# Redesigning a helical minibinder against a phage head-tail adaptor

The binder covers an arginine-rich surface of a phage head-tail adaptor from Alphaproteobacteria. Here a short helix meets several strands and loops, and two tryptophans, a valine and a leucine offer nonpolar patches among the positive charges.

Target sequence: MKAPVRVGDLRHRVIIESAVRTSDGAGGSTTEWNTVAEVWAAIWSRTADESFTLDRVAGTASHDIWIRHRSDVTPAMRFRCGARIFDILGAIDVEDRNAWLKCPCAERDL

Starting minibinder, 74 residues: SNMSRAERLRKIGRILFNIMELLKKDPELKEEMGFDMSAEEYYNMIQSMPDDELDWFIERLADTLMEIEEKLAQ

Computed backbone of the complex, before any changes:
């Protein structure tokens, strides 16, 4: 099975970020986001039909974000593209050959 | 091997040139493959890539070229 994405689809430079919890000095904590990497990405929005699938990951995702294969992407991370934030829901090596990584994502509202 | 960054970039340029030349002959296939990025846009993309990402990119372009050749042979 081939991934539908091609290198010409990589139109966005995005930042992969991971969360770090830190104490705020007032008895609570805050989340701070550290840069993991900066990569080229294809940002593909899902249609209404795609959003109604019964796959739990597919059913909550607003976008599929495609990047080159990496082993360090987890659902605890997010993509940043300018002001846009995409929470990573999964990371799938669609072809099982370390070429592409498909990341179902939920975009945060403003 | 000790392929330099310049050698990597030249290899990318040769494969991109071959892809673009083949697709000039078949506008429907060009649209199907989504190859509407300009040479300048590709150049800017690859300039930001470290060498291991360039090696990955070469492999993906080779995949694309093979797919184009297969489709044109049909």
């Amino acid at each position: 099975m081939k991934a539908p994405v091609r290198v010409g689809d990589l139109r966005h430079r995005v930042i992969i970020e991971s969360a770090v919890r830190t104490s705020d000095g007032a008895g609570g904590s805050t989340t701070e986001w550290n840069t993991v990497a900066e990569v080229w990405a294809a940002i593909w929005s899902r249609t209404a039909d795609e959003s109604f699938t019964l796959d739990r990951v597919a059913g909550t995702a607003s976008h599929d974000i495609w990047i080159r294969h990496r082993s360090d992407v987890t659902p605890a991370m997010r993509f940043r593209c300018g002001a846009r934030i995409f929470d990573i829901l999964g990371a799938i090596d669609v072809e099982d050959r370390n070429a592409w990584l498909k990341c179902p994502c939920a975009e945060r509202d403003l | 091997s000790n392929m330099s960054r310049a050698e990597r970039l030249r290899k990318i340029g040769r494969i991109l040139f071959n892809i673009m030349e083949l697709l000039k002959k078949d506008p429907e296939l060009k649209e199907e493959m989504g190859f509407d990025m300009s040479a300048e846009e590709y150049y800017n993309m690859i300039q930001s890539m470290p060498d291991d990402e360039l090696d990955w990119f070469i492999e993906r372009l080779a995949d694309t070229l093979m797919e184009i050749e297969e489709k044109l042979a049909q």

The structures are computed rather than measured, so every effect on binding is a prediction.

At the outset, the binder's third helix rests against target Trp40, and the preceding loop meets target Arg11. Its fourth helix runs from target Arg68 past Trp100 and Val7 to Arg97 and Arg6. Each trial mutates the current lead, the best binder so far, and is judged against it.

## Trial 1: Asp36Lys and Trp56Phe

Asp36Lys with Trp56Phe is predicted to weaken binding greatly. In the binder's loop, lysine replaces a salt bridge to target Arg11 with a like charge. In helix 4, Trp56 packs against target Val7, Leu10, Arg68 and Trp100 and hydrogen-bonds to the backbone of Ala99. Phenylalanine, smaller and lacking the indole NH, keeps only Arg68 and Trp100. Either change could be costly, and the starting design stays.

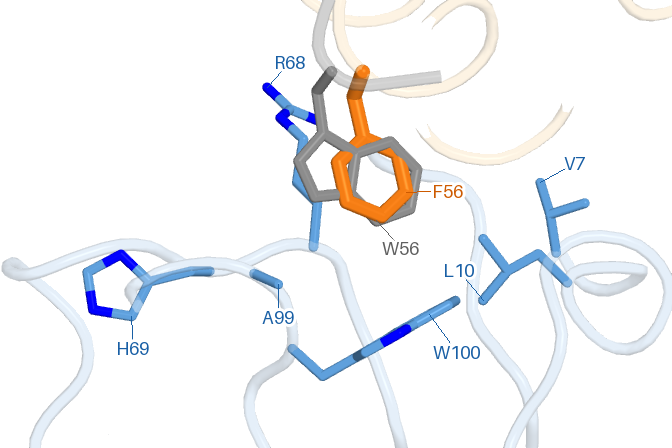
Trp56Phe near target Val7, Leu10, Arg68, Ala99 and Trp100, with the old side chain gray, the new one orange and target residues blue. Dashes in these pictures mark polar contacts in a single prediction; the discussion ignores those that don't recur across predictions.

## Trial 2: Asp63Ser and Glu67Met

Asp63Ser and Glu67Met together are expected to hurt. These helix 4 acids form salt bridges with target Arg97 and Arg6, respectively. Serine finds no lasting partner, while methionine lies against target Lys2. The new packing apparently cannot replace the charge pairing, and both acids remain.

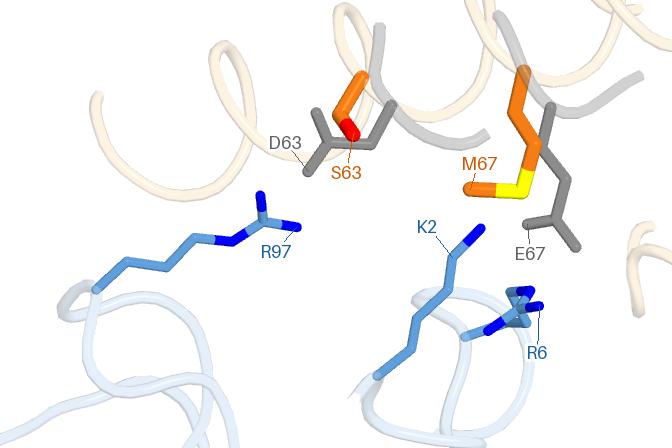
Asp63Ser and Glu67Met beside target Lys2, Arg6 and Arg97.

## Trial 3: Met45Trp and Trp56Asp

The Met45Trp and Trp56Asp variant scores far below the current lead. Met45, in helix 3, normally fits against target Leu10 and Trp40. The variant cannot be placed reliably, so its contacts are unknown. Crowding at position 45 and loss of the aromatic surface at 56 are both plausible causes.

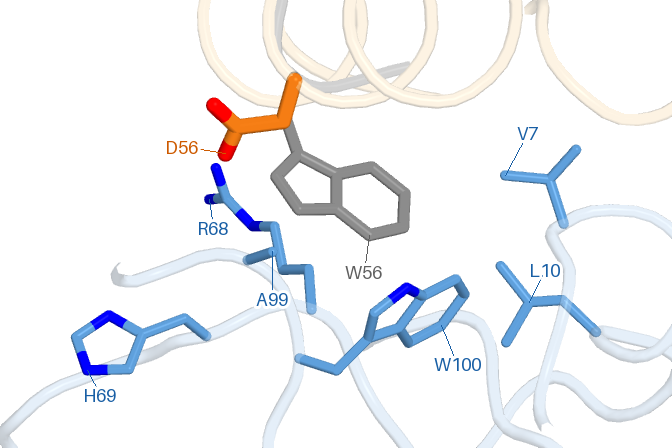
Trp56Asp, overlaid on the earlier design's pose, among target Leu10, Arg68 and Trp100.

## Trial 4: Ser48Pro and Glu67Val

Combining Ser48Pro with Glu67Val is predicted to diminish binding sharply, and no dependable binding arrangement emerges. Proline lacks the hydroxyl of Ser48, a hydrogen-bond partner of target Trp40, and may distort helix 3. Valine cannot reproduce the salt bridge to target Arg6. The starting design is still the current lead.

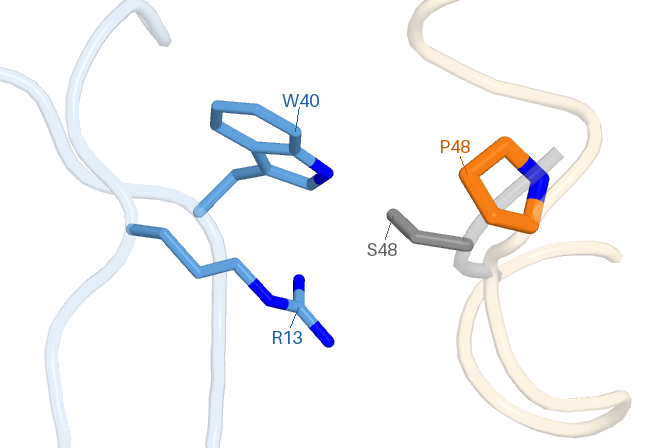
Ser48Pro next to target Arg13 and Trp40.

## Trial 5: Asn44Glu and Ser48Thr

Asn44Glu with Ser48Thr is predicted to strengthen binding. Both sit in helix 3. Threonine preserves the hydrogen bond to target Trp40, and its backbone gains one to target Arg13. Position 44 has no persistent contact before or after, although a negative charge may suit this basic surface at a distance. Their contributions cannot be separated, and both mutations are carried forward.

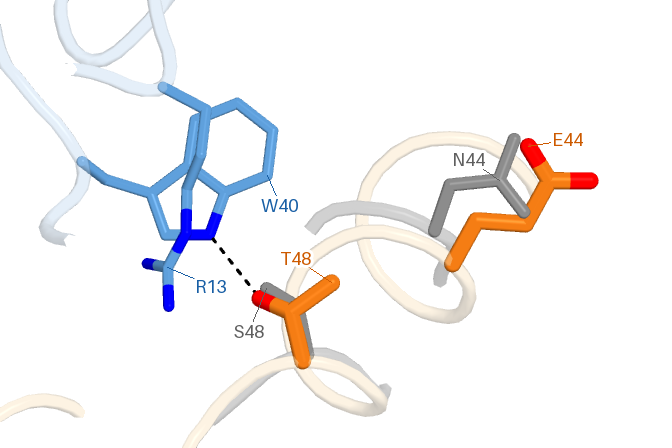
Ser48Thr and Asn44Glu with target Arg13 and Trp40.

## Trial 6: Glu32Ser and Asp63Tyr

With Glu32Ser and Asp63Tyr, the design is expected to be a much weaker binder. In helix 2, Ser32 gains a backbone hydrogen bond to target Arg6, which Glu32 only grazes. However, tyrosine gives up the salt bridge to target Arg97, and binder Met33 and Glu67 lose their hold on Arg6. These losses probably outweigh the gain.

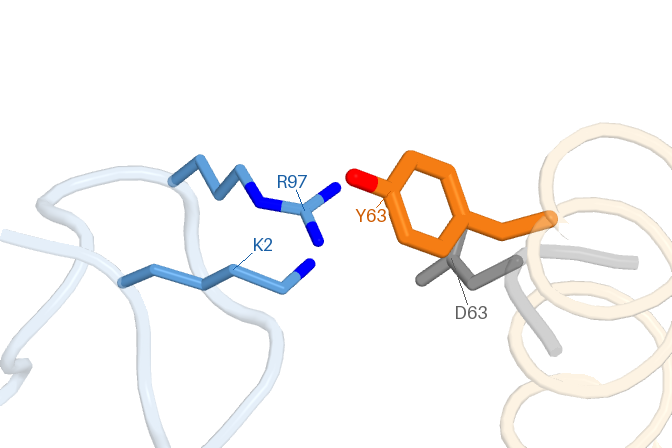
Asp63Tyr near target Lys2 and Arg97.

## Trial 7: Tyr42Gln and Arg60Met

The pairing of Tyr42Gln and Arg60Met scores below the current lead. In helix 3, glutamine loses the tyrosine's contact with target Gly8. In helix 4, methionine retains the arginine's packing against target Val7, Ala99 and Trp100 while removing a positive charge near Arg97. That looks favorable, so the cost may lie at position 42 or in losses elsewhere, including binder Glu67's salt bridge to target Lys2.

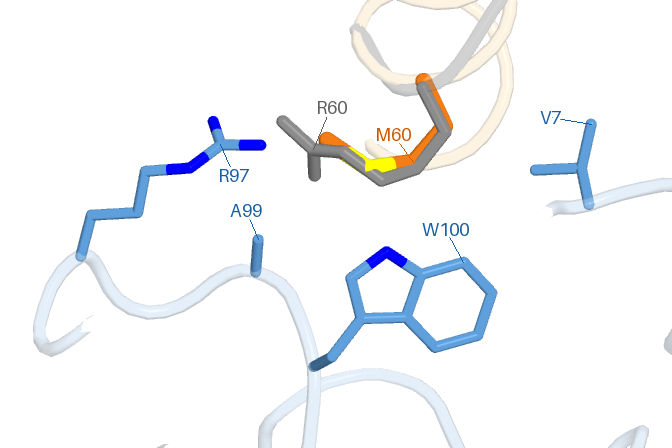
Arg60Met among target Val7, Arg97, Ala99 and Trp100.

## Trial 8: Gly34Arg and Trp56Gln

Gly34Arg plus Trp56Gln is expected to hurt severely, and the binder's placement becomes uncertain. Loop residue Gly34 ordinarily brushes target Gly8, so arginine would bring bulk and positive charge toward a basic region. Glutamine can donate a hydrogen bond but lacks the broad ring of Trp56. Either could account for the result.

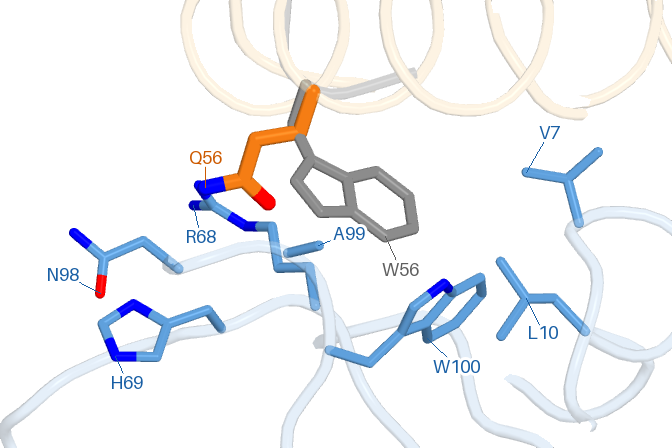
Trp56Gln, superimposed on the earlier design's pose, with target Leu10, Arg68, Ala99 and Trp100.

## Trial 9: Asp52Asn and Arg60Ala

Asp52Asn and Arg60Ala are together predicted to weaken binding substantially. Asparagine removes a helix 4 salt bridge to target Arg68. Alanine still reaches target Val7 but falls short of Ala99 and Trp100, and new contacts from binder Glu32 and Phe35 do not compensate. The milder outcome with methionine suggests that length matters at position 60, though the accompanying mutations differ.

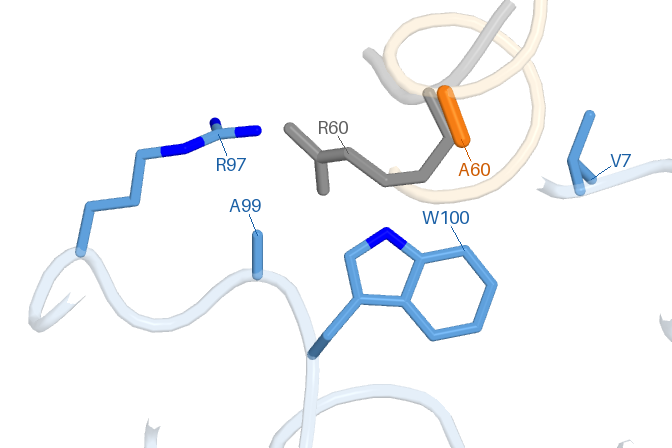
Arg60Ala facing target Val7, Ala99 and Trp100.

## Trial 10: Asp36Glu and Met37Gly

Asp36Glu with Met37Gly is predicted to diminish binding. Glutamate keeps the charge yet loses the salt bridge to target Arg11, perhaps because its extra carbon misplaces the carboxylate. Glycine gives up methionine's packing against target Gly8 and Arg11 and may loosen the loop. Binder Glu53 also loses a salt bridge to target Arg13.

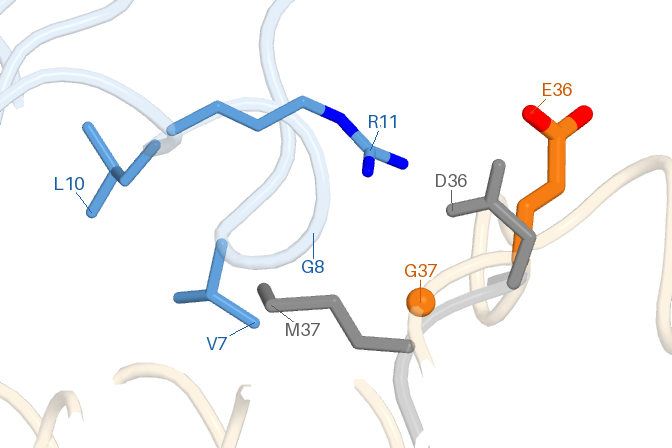
Met37Gly and Asp36Glu alongside target Gly8 and Arg11.

## Trial 11: Met37Tyr and Met45Thr

The design bearing Met37Tyr and Met45Thr scores far below the current lead. Tyrosine stays against target Arg11 but leaves Gly8, while threonine stays against target Trp40 but leaves Leu10. A rigid ring and a short, branched side chain may follow this surface less well than flexible methionines. The trial 5 design remains in place.

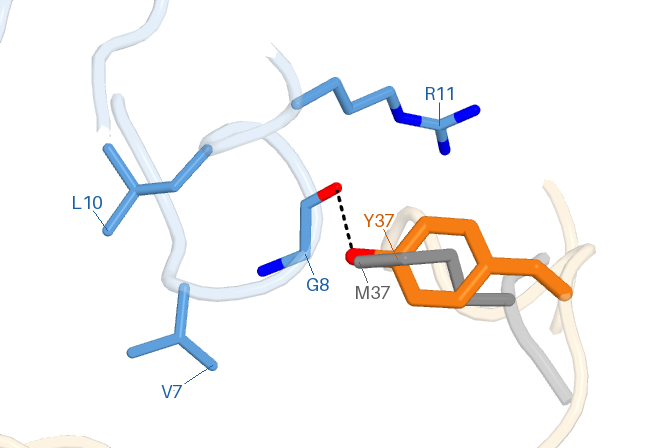
Met37Tyr near target Gly8, Leu10 and Arg11.

## Trial 12: Met37Gln and Asp52Glu

Met37Gln with Asp52Glu is predicted to boost binding. Glutamine, similar to methionine in reach, still lies against target Arg11 and adds a hydrogen bond to the backbone of target Gly8. Glu52 makes only glancing contact with target Arg68 in this model, where aspartate forms a salt bridge. The new hydrogen bond is an attractive explanation, but neither mutation is tested alone. Both enter the current lead.

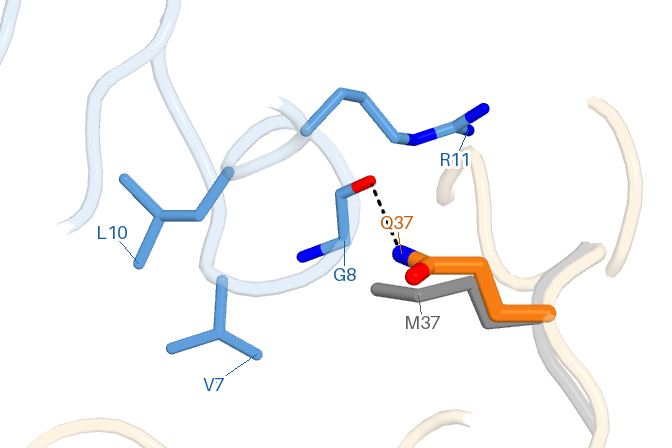
Met37Gln beside target Gly8 and Arg11.

## Trial 13: Gln37Met and Met45Gln

Gln37Met combined with Met45Gln is expected to hurt greatly. Restoring Met37 removes the hydrogen bond to target Gly8. Gln45 stays on target Trp40, adds a backbone hydrogen bond to it, and exchanges packing against target Leu10 for a hydrogen bond to that residue's backbone. The contacts alone do not explain so large a drop, although partly burying a polar amide may carry a cost.

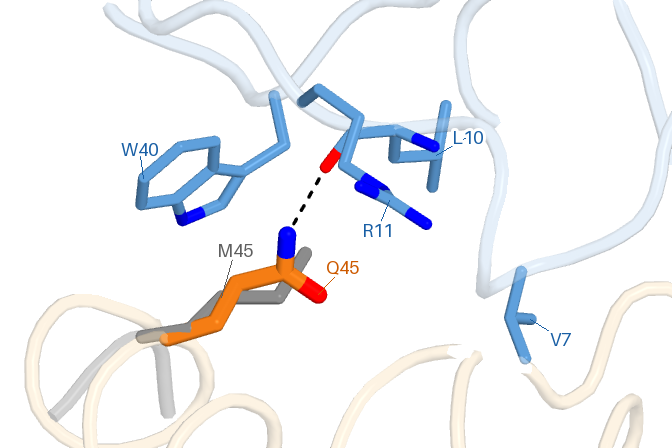
Met45Gln with target Leu10 and Trp40.

## Trial 14: Phe35Tyr and Asp36Gly

Phe35Tyr and Asp36Gly yield what is expected to be a far weaker binder. Tyrosine settles against target Val7, which phenylalanine only skims, but glycine abandons the salt bridge to target Arg11. Losing that link while making the loop more flexible may outweigh the added packing.

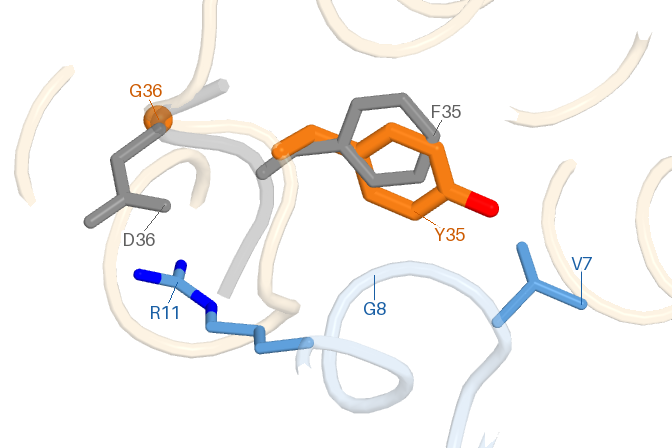
Phe35Tyr and Asp36Gly near target Val7, Gly8 and Arg11.

## Trial 15: Met45Leu and Glu67Ala

Met45Leu plus Glu67Ala is predicted to weaken binding markedly, leaving no trustworthy model of the complex. Leucine is nonpolar, but its branched shape may fit target Leu10 and Trp40 differently from methionine. Alanine cannot maintain the salt bridges to target Lys2 and Arg6, so leucine need not be the cause.

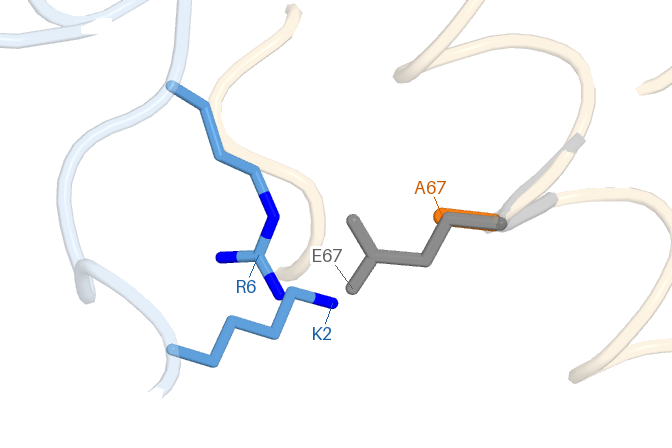
Glu67Ala, placed on the earlier design's pose, beside target Lys2 and Arg6.

## Trial 16: Glu53Asp and Asp63Ala

With Glu53Asp and Asp63Ala, both in helix 4, the variant scores far below the current lead. The shorter acid at 53 pairs with target Arg68 instead of Arg13, and alanine loses target Arg97. Binder Thr48 also separates from target Arg13, and binder Met49 from target Trp40, suggesting that the disturbance spreads. The trial 12 design is retained.

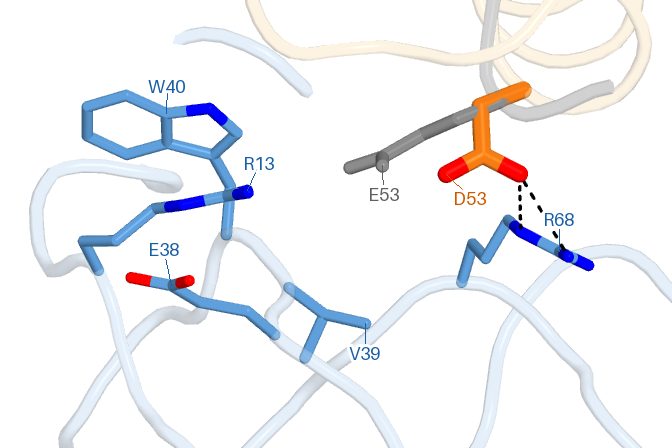
Glu53Asp among target Arg13, Trp40 and Arg68.

## Trial 17: Gly34Ser and Asp36Thr

Gly34Ser and Asp36Thr together are expected to help. Serine hydrogen-bonds to target Asp9, replacing glycine's backbone bond to target Arg11. Threonine engages Arg11 through a hydrogen bond in place of the salt bridge. In this setting, position 36 seems to need a well-placed polar group more than a charge. Both mutations are kept.

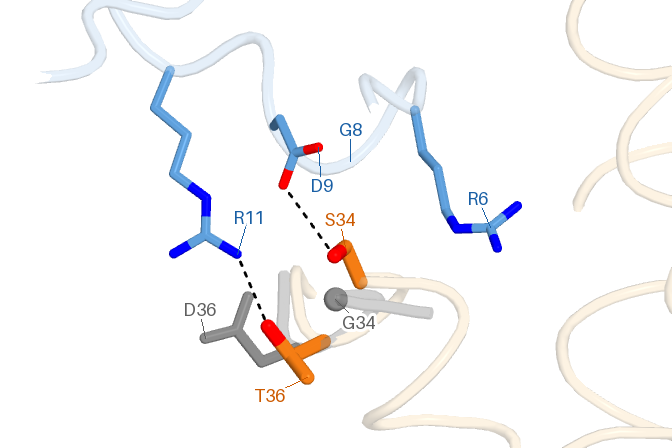
Gly34Ser and Asp36Thr next to target Asp9 and Arg11.

## Trial 18: Met45Phe and Phe57Ile

Met45Phe with Phe57Ile is predicted to diminish binding greatly. In the current lead, Met45 rests on target Trp40, and Phe57, in helix 4, on target Val7. The variant has no reliable placement, so poor fit of the reshaped side chains is only a conjecture. Neither mutation is adopted.

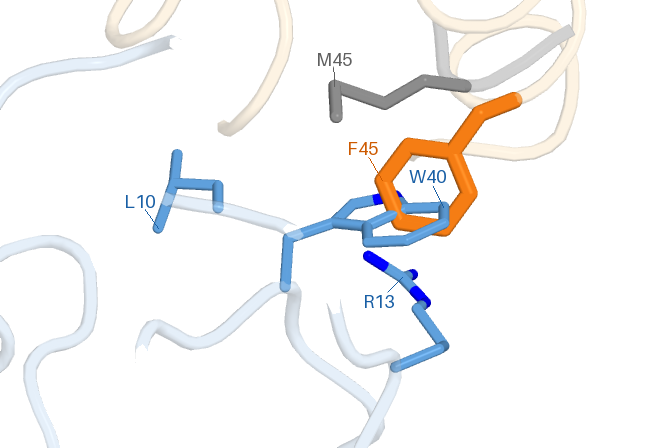
Met45Phe, overlaid on the earlier design's pose, near target Leu10, Arg13 and Trp40.

## The final design

The best design comes from trial 17 and is expected to be a much stronger binder than the starting one, with a confidently predicted interface. It carries Gly34Ser, Asp36Thr, Met37Gln, Asn44Glu, Ser48Thr and Asp52Glu. In this model, Glu52 does form a salt bridge with target Arg68.

Final sequence: SNMSRAERLRKIGRILFNIMELLKKDPELKEEMSFTQSAEEYYEMIQTMPDEELDWFIERLADTLMEIEEKLAQ

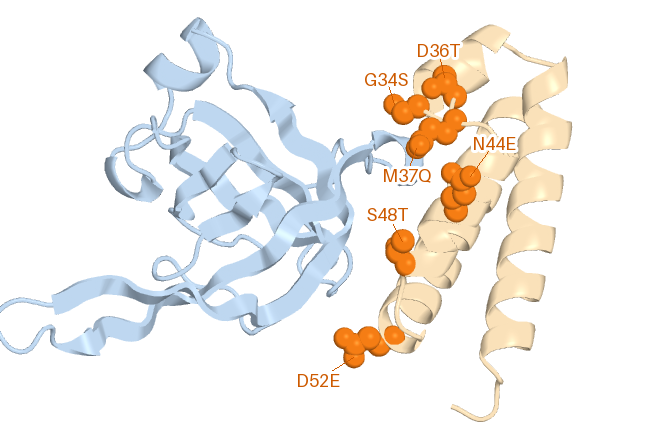
The whole final complex, with the target pale blue, the binder pale orange and side chains that differ from the start as orange spheres.

## What this target wants from a binder

The predictions favor a nonpolar center flanked by acids, although paired mutations make each positional preference an inference. Binder Trp56 supplies a broad ring against target Leu10, Arg68 and Trp100, plus a hydrogen bond to the Ala99 backbone. Binder Phe57 covers target Val7, a long side chain at 60 spans target Val7, Ala99 and Trp100, and flexible Met45 joins Met49 on target Trp40.

Around this center, the favored designs pair binder Glu52 with target Arg68, Glu53 with target Arg13, Asp63 with target Arg97, and Glu67 with target Lys2 and Arg6. They also place neutral hydrogen-bonding groups at binder positions 34, 36, 37 and 48: serine for target Asp9, threonine for Arg11, glutamine for the Gly8 backbone and threonine for Trp40, respectively.

The predictions argue against replacing binder Trp56 or Met45, truncating position 60, shortening Glu53, or removing the acids at 63 and 67. They also disfavor designs with added positive charge or glycine in the loop facing target Arg11, or with proline at binder position 48.